# A minibinder against an actinomycete DUF1579 protein

The starting design is a 63-residue minibinder with three helices, modelled against a DUF1579 domain-containing protein from Actinomycetes. All structures and changes in binding described here come from computation, and none has been checked by experiment.

Target sequence: MNDFDFLVGTWDVINRWRRDFIDESAEWMEEFPSVLTSTSHLENRANFSECIYPTRGFSAITLRFYDPKTELWSDYWASQRHPGVIAAPVVGRIEDGRGEFHGADVQDGVPVKVRFIWSDITANSAEWEQAMSVDAGKTWITNWTSSLRRHS

Starting binder: MTVAALRERARRELRERMAGMSLAEVEREMEAYARQNNGSGPGAFERFERFFAEYLRERGLAR

Co-folded model of the target and the binder:
């Protein structure tokens, strides 16, 4: 239930995107910064964050909800680029400084599986990555990485 | 299957679904498609725009 307690606060983030999210041959783009803020809600059953991407010209929010029946979190993304839309969740949990979350999405009309990994979590640092699979989870293409450093 | 082949199959399936639709119906499909394709990743919006502009031209529905 305290899986996201580490995230509460403000973070400086360095991001990288692969130029094409579903093409393993695509190159990585130049790094870009973001600022993440996170708060805890509903007595640790919810976590909220906002990410501001100044060089990309947009912001997004993430809502995370804990289900005590499954002991899993559902992680929902909503981007300023798609007003009124909330993405289907990725579901998972964090244990011992590492967590995997899985869900589904669509890229250019292509159904994909989505995987988030949180790793190397400390009081002042964390690593995050996104990967997608176009072959039902047989192979995975990492396409977004973020290195988080706490902004004291 | 290659990324190009997967994208072409998806485009073909979308064209098949939209066959016979009015301009207004196609515009609703464009909006629904944009919402499903949450805009994550570089170039995604531009590829979406190009596909639908081409489709409208093919159907004689372009302005």
């Amino acid at each position: 239930m305290n899986d996201f307690d580490f995230l509460v606060g403000t973070w400086d983030v360095i991001n990288r995107w692969r130029r094409d999210f579903i093409d393993e041959s695509a190159e990585w783009m130049e790094e870009f910064p973001s600022v993440l803020t996170s708060t805890s809600h509903l007595e640790n059953r919810a976590n909220f964050s906002e990410c501001i991407y100044p060089t990309r010209g947009f912001s997004a929010i993430t809502l995370r909800f804990y289900d005590p029946k499954t002991e899993l979190w559902s992680d929902y993304w909503a981007s300023q680029r798609h007003p009124g839309v909330i993405a289907a969740p990725v579901v998972g949990r964090i244990e011992d400084g590492r967590g995997e979350f899985h869900g589904a999405d669509v890229q250019d009309g292509v159904p994909v599986k989505v995987r988030f990994i949180w790793s190397d979590i400390t009081a002042n640092s964390a690593e995050w990555e996104q990967a997608m699979s176009v072959d039902a989870g047989k192979t995975w293409i990492t396409n977004w990485t973020s290195s988080l450093r706490r902004h004291s | 299957m290659t990324v190009a082949a997967l994208r072409e199959r998806a485009r073909r399936e979308l064209r098949e679904r939209m066959a016979g639709m009015s301009l207004a119906e196609v515009e609703r499909e464009m909006e629904a498609y944009a919402r499903q394709n949450n805009g994550s990743g570089p170039g995604a919006f531009e590829r979406f725009e190009r596909f639908f502009a081409e489709y409208l031209r093919e159907r004689g529905l372009a302005r």

On the binder's first helix, Val3 and Leu6 lie against the target, and Arg7 forms salt bridges with target Asp20 and Asp108. The second helix rests Tyr33 on target Gly109 and Arg35 on target Val85. In the following loop, residues 37 to 39 hydrogen-bond to the target and Pro42 nestles among its side chains. Arg47, on the third helix, also pairs with target Asp108.

Each design alters the best design so far and is compared with it. Substitutions are always in the binder, and they carry forward only where stated.

## The helices and the connecting loop

Problem: What happens when Arg7 to Leu is combined with Arg35 to His?

Solution: Predicted binding is greatly reduced, and the binder cannot be placed reliably. Leucine cannot form salt bridges with target Asp20 and Asp108, a plausible cause, though His35 may contribute.

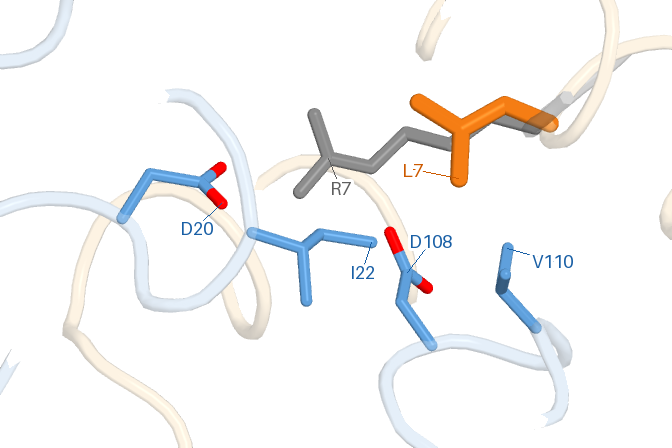
Arg7 to Leu near target Asp20 and Asp108, with the old side chain gray, the new one orange and target residues blue. Each close-up shows one of several predicted models, with close polar atoms joined by dashes; some don't hold up in repeat predictions, and the text doesn't count them.

Problem: How do Arg35 to Met and Pro42 to Glu affect binding?

Solution: Predicted affinity is lower. Met35 still lies against target Val85. Glu42 gains a salt bridge to target Arg56 and keeps touching Met29, but gives up proline's packing on target Trp17, Arg19 and Phe21. A charge seems a poor exchange for that ring.

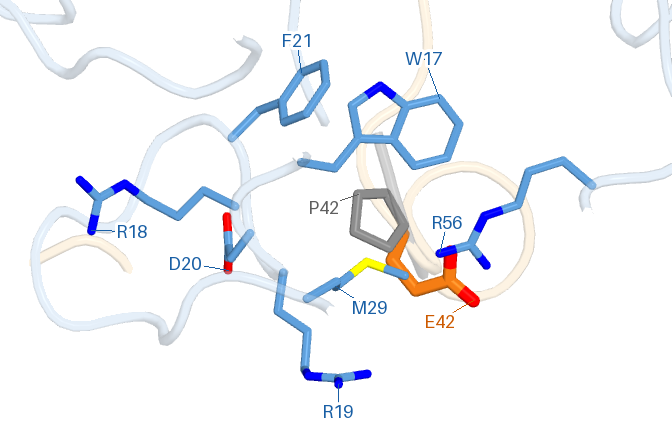
Pro42 to Glu, with target Trp17, Arg19, Phe21, Met29 and Arg56.

Problem: Within the loop, what do Asn37 to Gln and Gly39 to Leu do?

Solution: Predicted binding is greatly improved, and this becomes the best design so far. The longer Gln37 packs on target Val106 instead of Gln107 and hydrogen-bonds to the target backbone at Gly109 as well as Asp108. Leu39 replaces glycine's backbone hydrogen bond to target His82 with packing, while binder Asn38 gains a backbone bond to target Val106. Either substitution, or both, could be responsible.

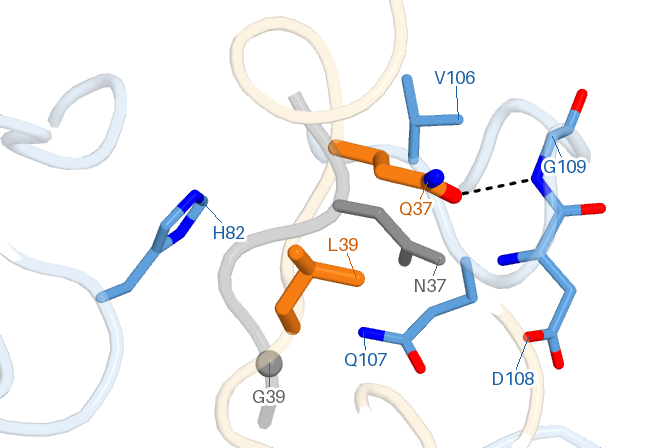
Asn37 to Gln and Gly39 to Leu, with target His82, Val106, Asp108 and Gly109.

Problem: What follows from Ala10 to Pro in the first helix and Asn38 to Gly in the loop?

Solution: Predicted affinity is much lower. Pro10 still touches target Gly109, but proline tends to distort helices. Gly38 loses the hydrogen bond and packing with target Asp105, and its backbone bond moves from target Val106 to Asp108. Both changes may unsettle the fit.

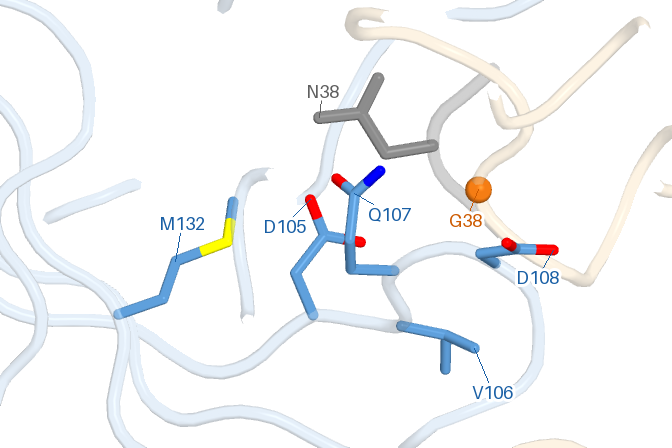
Asn38 to Gly, with target Asp105, Val106 and Asp108.

Problem: How does the third helix respond to Glu46 to Asp and Arg47 to Asp?

Solution: Predicted binding is sharply reduced. Position 46 has no lasting contact before or after. Asp47 loses arginine's salt bridge and packing with target Asp108, and binder Arg11 pairing with that aspartate apparently does not compensate.

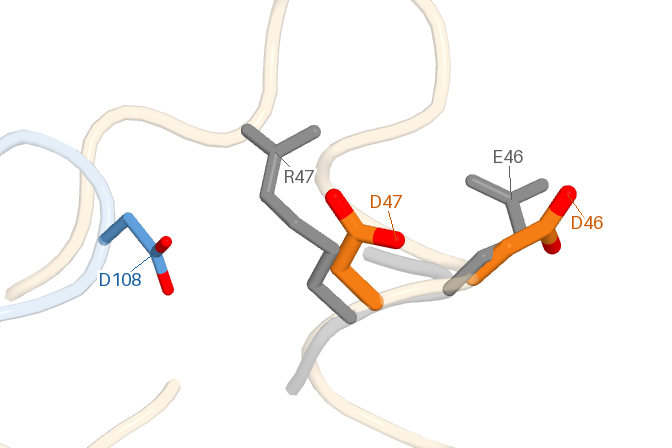
Glu46 to Asp and Arg47 to Asp, with target Asp108.

Problem: What is the effect of Arg7 to Lys with Leu39 to Ile?

Solution: Predicted binding is essentially unchanged, so neither is kept. Lys7 retains the salt bridge to target Asp20 and the packing on Ile22 and Asp108, though not the bridge to Asp108. Ile39 lies on target His82 as leucine does. Preserving charge and hydrophobic character probably explains the tolerance.

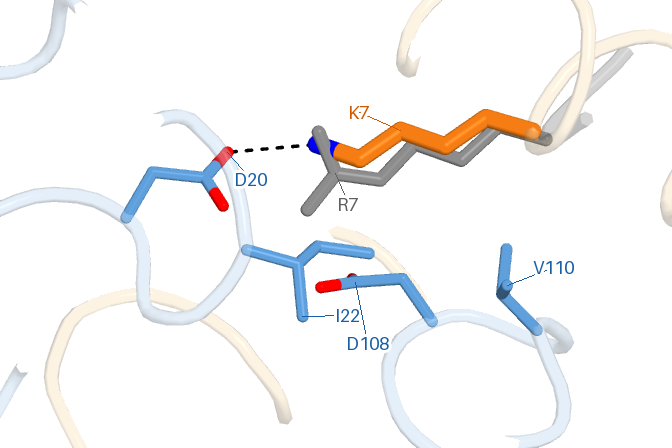
Arg7 to Lys, with target Asp20, Ile22 and Asp108.

Problem: Where do Ala10 to Leu and Leu39 to His lead?

Solution: Predicted affinity is far lower. The bulkier Leu10 meets target Val110 rather than Gly109, His39 stays on target His82, and binder Arg35 leaves target Val85. Crowding at position 10 is possible, but these contacts do not settle the cause.

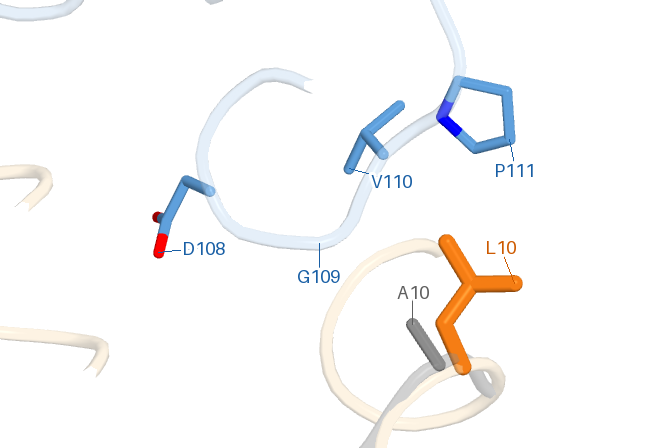
Ala10 to Leu, with target Gly109 and Val110.

Problem: How does a design with Arg7 to Met and Pro42 to Thr fare?

Solution: Predicted binding is greatly reduced, with no dependable placement on the target. Methionine lacks the charge that pairs with target Asp20 and Asp108, and threonine lacks the ring that fits against target Trp17 and Phe21. Either loss could matter.

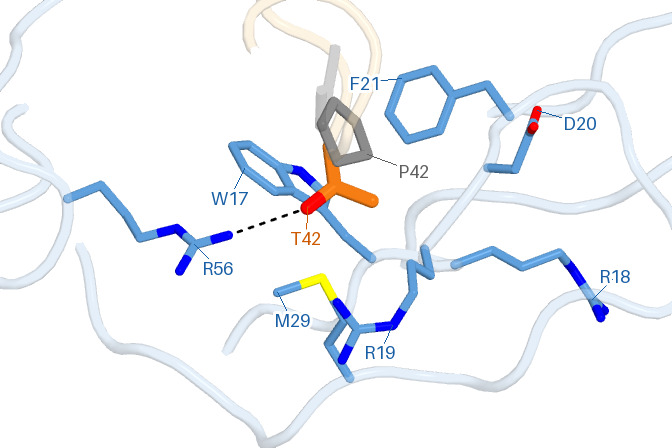
Pro42 to Thr, with target Trp17, Arg19, Phe21 and Met29.

Problem: What do Leu39 to Phe and Arg47 to Ala bring?

Solution: Predicted affinity is much lower. Phe39 still packs on target His82, whereas Ala47 loses hold of target Asp108. Binder Arg11 again takes up that aspartate. With no negative charge introduced this time, the missing Arg47 itself looks a likely cause.

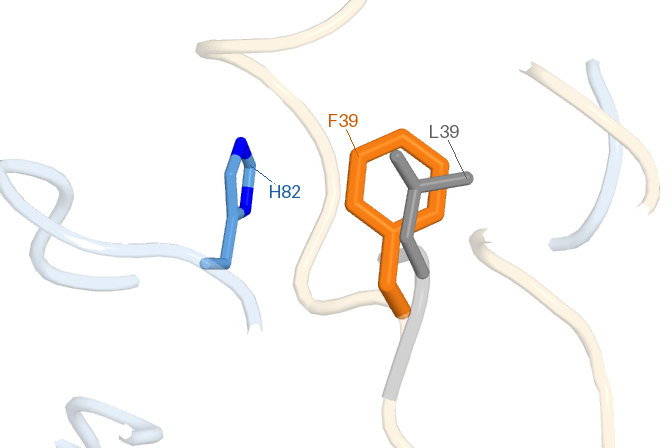
Leu39 to Phe, with target His82.

## Around the target's Asp108 loop

Problem: What results from Arg7 to Pro and Gln37 to Arg?

Solution: Predicted binding is severely reduced, and the binder's position is uncertain. Proline removes a positive charge and may bend the first helix, while arginine may not reproduce glutamine's hydrogen bonds to the target backbone at Asp108 and Gly109.

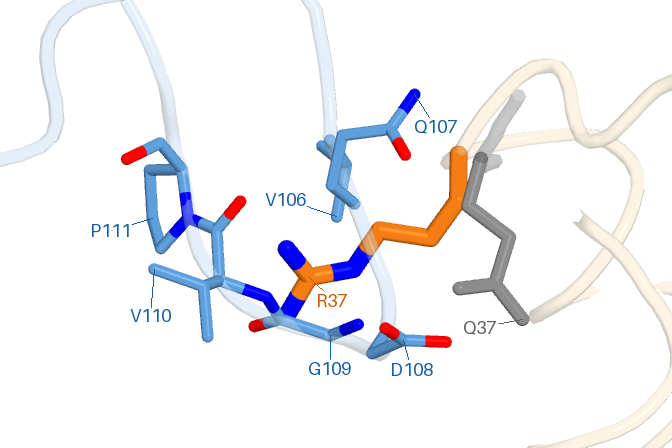
Gln37 to Arg, laid onto the earlier design's pose, with target Val106, Asp108 and Gly109.

Problem: How does Arg7 to Leu behave alongside Gln37 to Trp?

Solution: Predicted affinity is far lower. Leu7 touches target Val110 in place of the salt bridges to Asp20 and Asp108. Trp37 packs on target Val106 and Gly109 without glutamine's hydrogen bonds. Nonpolar contact appears not to replace polar pairing here.

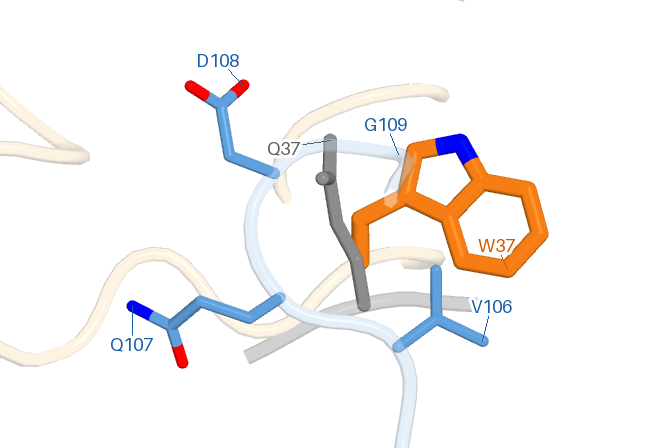
Gln37 to Trp, with target Val106, Asp108 and Gly109.

Problem: What happens with Arg7 to Ala and, in the second helix, Ala34 to Phe?

Solution: Predicted binding is strongly reduced. Ala7 forms no salt bridge and only grazes target Asp108 and Val110. Phe34 gains packing and a backbone hydrogen bond with target His82, which alanine scarcely reaches. The loss at position 7 probably dominates.

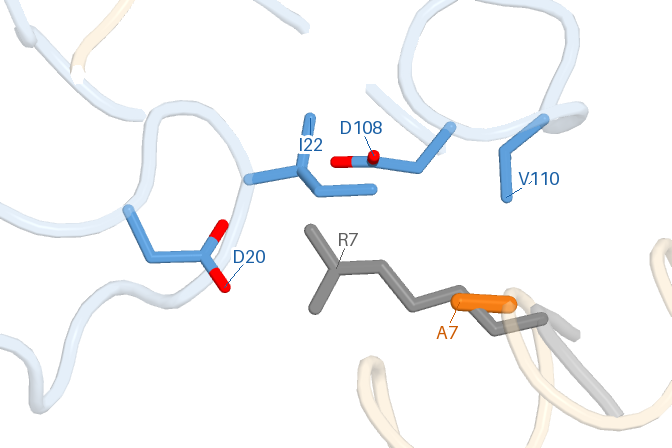
Arg7 to Ala, with target Asp20, Asp108 and Val110.

Problem: What is the outcome of Gln37 to Tyr with Leu39 to Glu?

Solution: Predicted affinity is much lower. Tyr37 loses its grip on target Val106, Asp108 and Gly109. Glu39 lands among target Phe58, Trp77 and Trp144, hydrogen-bonding to Trp77 and Ser79 and forming a salt bridge with Arg81. Burying a charge among aromatic rings may cost more than these bonds return.

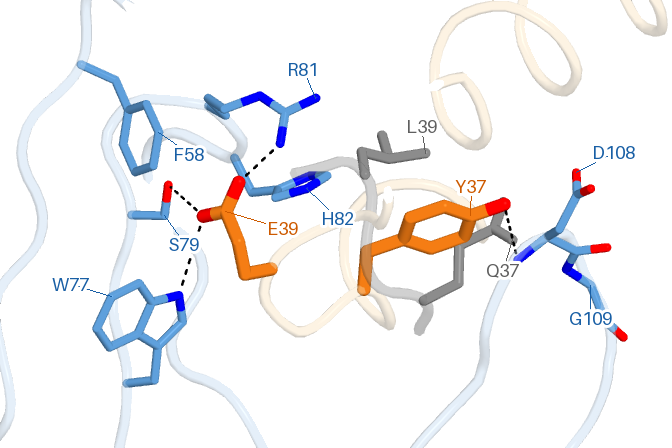
Gln37 to Tyr and Leu39 to Glu, with the old binder laid onto the new pose, near target Phe58, Trp77, Arg81 and Asp108.

Problem: How do the loop substitutions Gln37 to Asn and Ser40 to Tyr compare?

Solution: Predicted binding is reduced. The shorter Asn37 keeps its contacts with target Val106 and Gly109 but loses the hydrogen bond to Asp108. Where serine makes little contact, Tyr40 packs on target Phe21, Trp77 and Trp144 and hydrogen-bonds to Gln130. The shorter reach at 37 may outweigh this, or tyrosine may strain the loop.

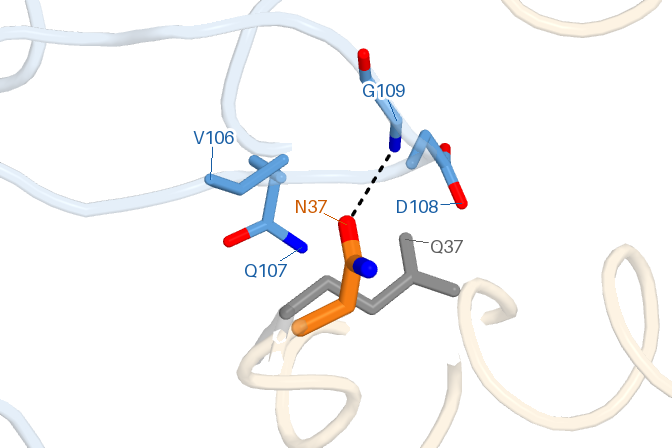
Gln37 to Asn, with target Val106, Asp108 and Gly109.

Problem: What comes of Leu6 to Phe and Arg47 to Leu?

Solution: Predicted affinity is far lower, and no trustworthy arrangement emerges. Leu47 cannot pair with target Asp108, and phenylalanine may be too large for leucine's place against target Val110 and Val134.

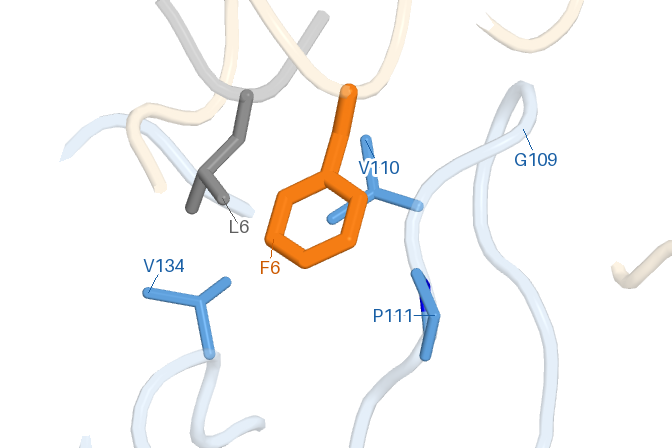
Leu6 to Phe, with target Val110 and Val134.

## The binder's loop and second helix

Problem: What changes with Ser40 to Met and Pro42 to Phe?

Solution: Predicted binding is greatly reduced. Met40 gains packing on target Trp17, Phe58 and Ser79. Phe42 keeps target Arg19 and Met29 but loses Trp17 and Phe21, suggesting that hydrophobicity cannot stand in for proline's shape.

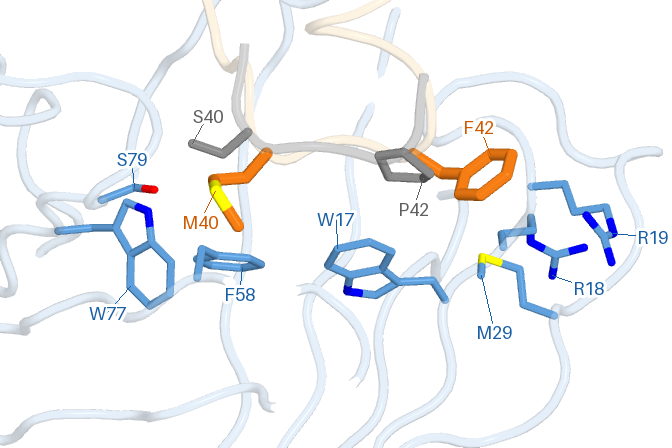
Ser40 to Met and Pro42 to Phe, with target Trp17, Arg19, Met29 and Phe58.

Problem: What do Tyr33 to Ile and Ala34 to Leu do?

Solution: Predicted affinity is lower. Ile33 has no hydroxyl to bond with the backbone of target Gly109 and merely brushes it. Leu34 gets little more from target His82 than alanine does, so apparently nothing offsets the loss.

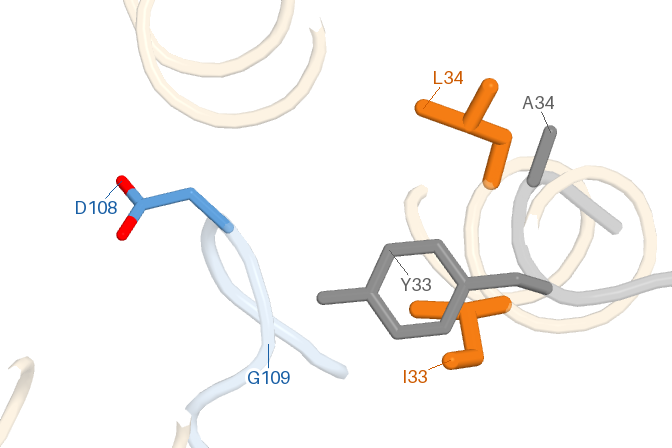
Tyr33 to Ile and Ala34 to Leu, with target Asp108 and Gly109.

Problem: How do Gln36 to Phe, in the second helix, and Pro42 to Trp fare?

Solution: Predicted binding is heavily reduced. Position 36 only skims target Val106 either way. Trp42 keeps target Trp17, Arg19 and Met29 but trades Phe21 for Arg56. That modest shift hardly explains the drop, so losing proline's backbone rigidity may matter.

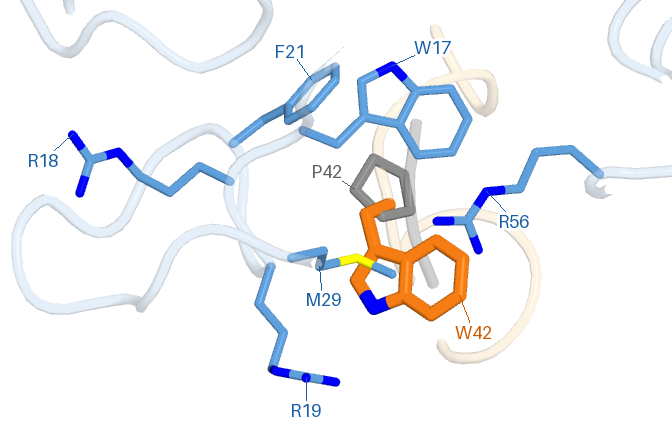
Pro42 to Trp, with target Trp17, Phe21, Met29 and Arg56.

Problem: What is the effect of Ala34 to Trp with Arg35 to Lys?

Solution: Predicted binding is improved, and both substitutions are kept. Trp34 packs on target His82, plausibly because its broad ring spans the gap alanine leaves. Lys35 stays on target Val85 but lacks arginine's hydrogen bond to the Gly84 backbone. Nearby, binder Gln36 settles onto target Val106 and binder Gln37 gains a backbone bond to target His82, while hydrogen bonds to target Gly109 are lost. Neither substitution can take sole credit.

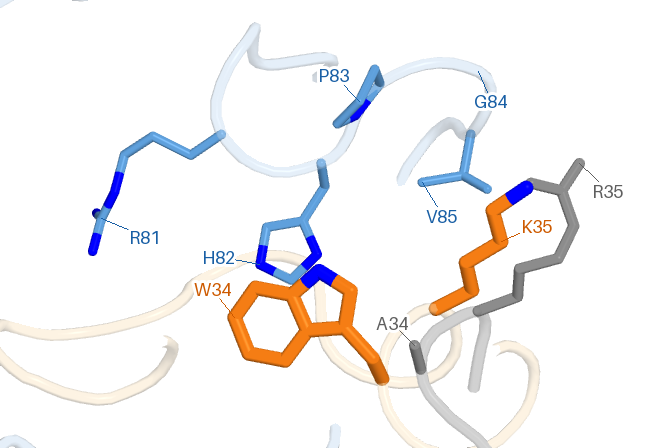
Ala34 to Trp and Arg35 to Lys, with target His82, Gly84 and Val85.

## The whole interface

The best design overall carries Ala34 to Trp, Arg35 to Lys, Asn37 to Gln and Gly39 to Leu. Its predicted affinity is much higher than the starting design's, and its interface is modelled with confidence.

Final binder: MTVAALRERARRELRERMAGMSLAEVEREMEAYWKQQNLSGPGAFERFERFFAEYLRERGLAR

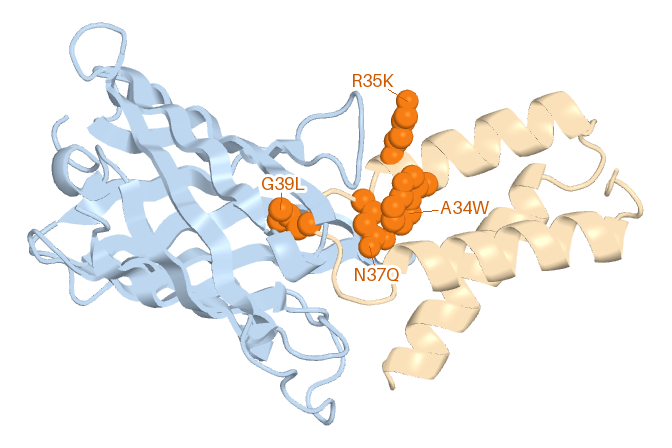
The final complex, with the target pale blue, the binder pale orange and side chains that differ from the start as orange spheres.

Because substitutions come in pairs, single-position preferences remain inferences. The predictions favor positive charge facing the target's acidic loops: Arg or Lys at binder position 7 for target Asp20, and Arg47 for target Asp108. In the binder's loop they favor Gln37 bonding to the target backbone, Asn38 near target Asp105, and a compact Pro42 against target Trp17 and Phe21. Position 39 suits an aliphatic side chain, and in the final model Leu39 sits against target Trp77, Asp105, Val114 and Met132. On the second helix, they favor Tyr33 beside target Gly109, Trp34 on target His82 and Lys35 on target Val85.

The predictions argue against removing the positive charge at 7 or 47, replacing Pro42, putting bulky residues at 37 or placing proline within the first helix. Extra contacts elsewhere do not appear to repay those losses.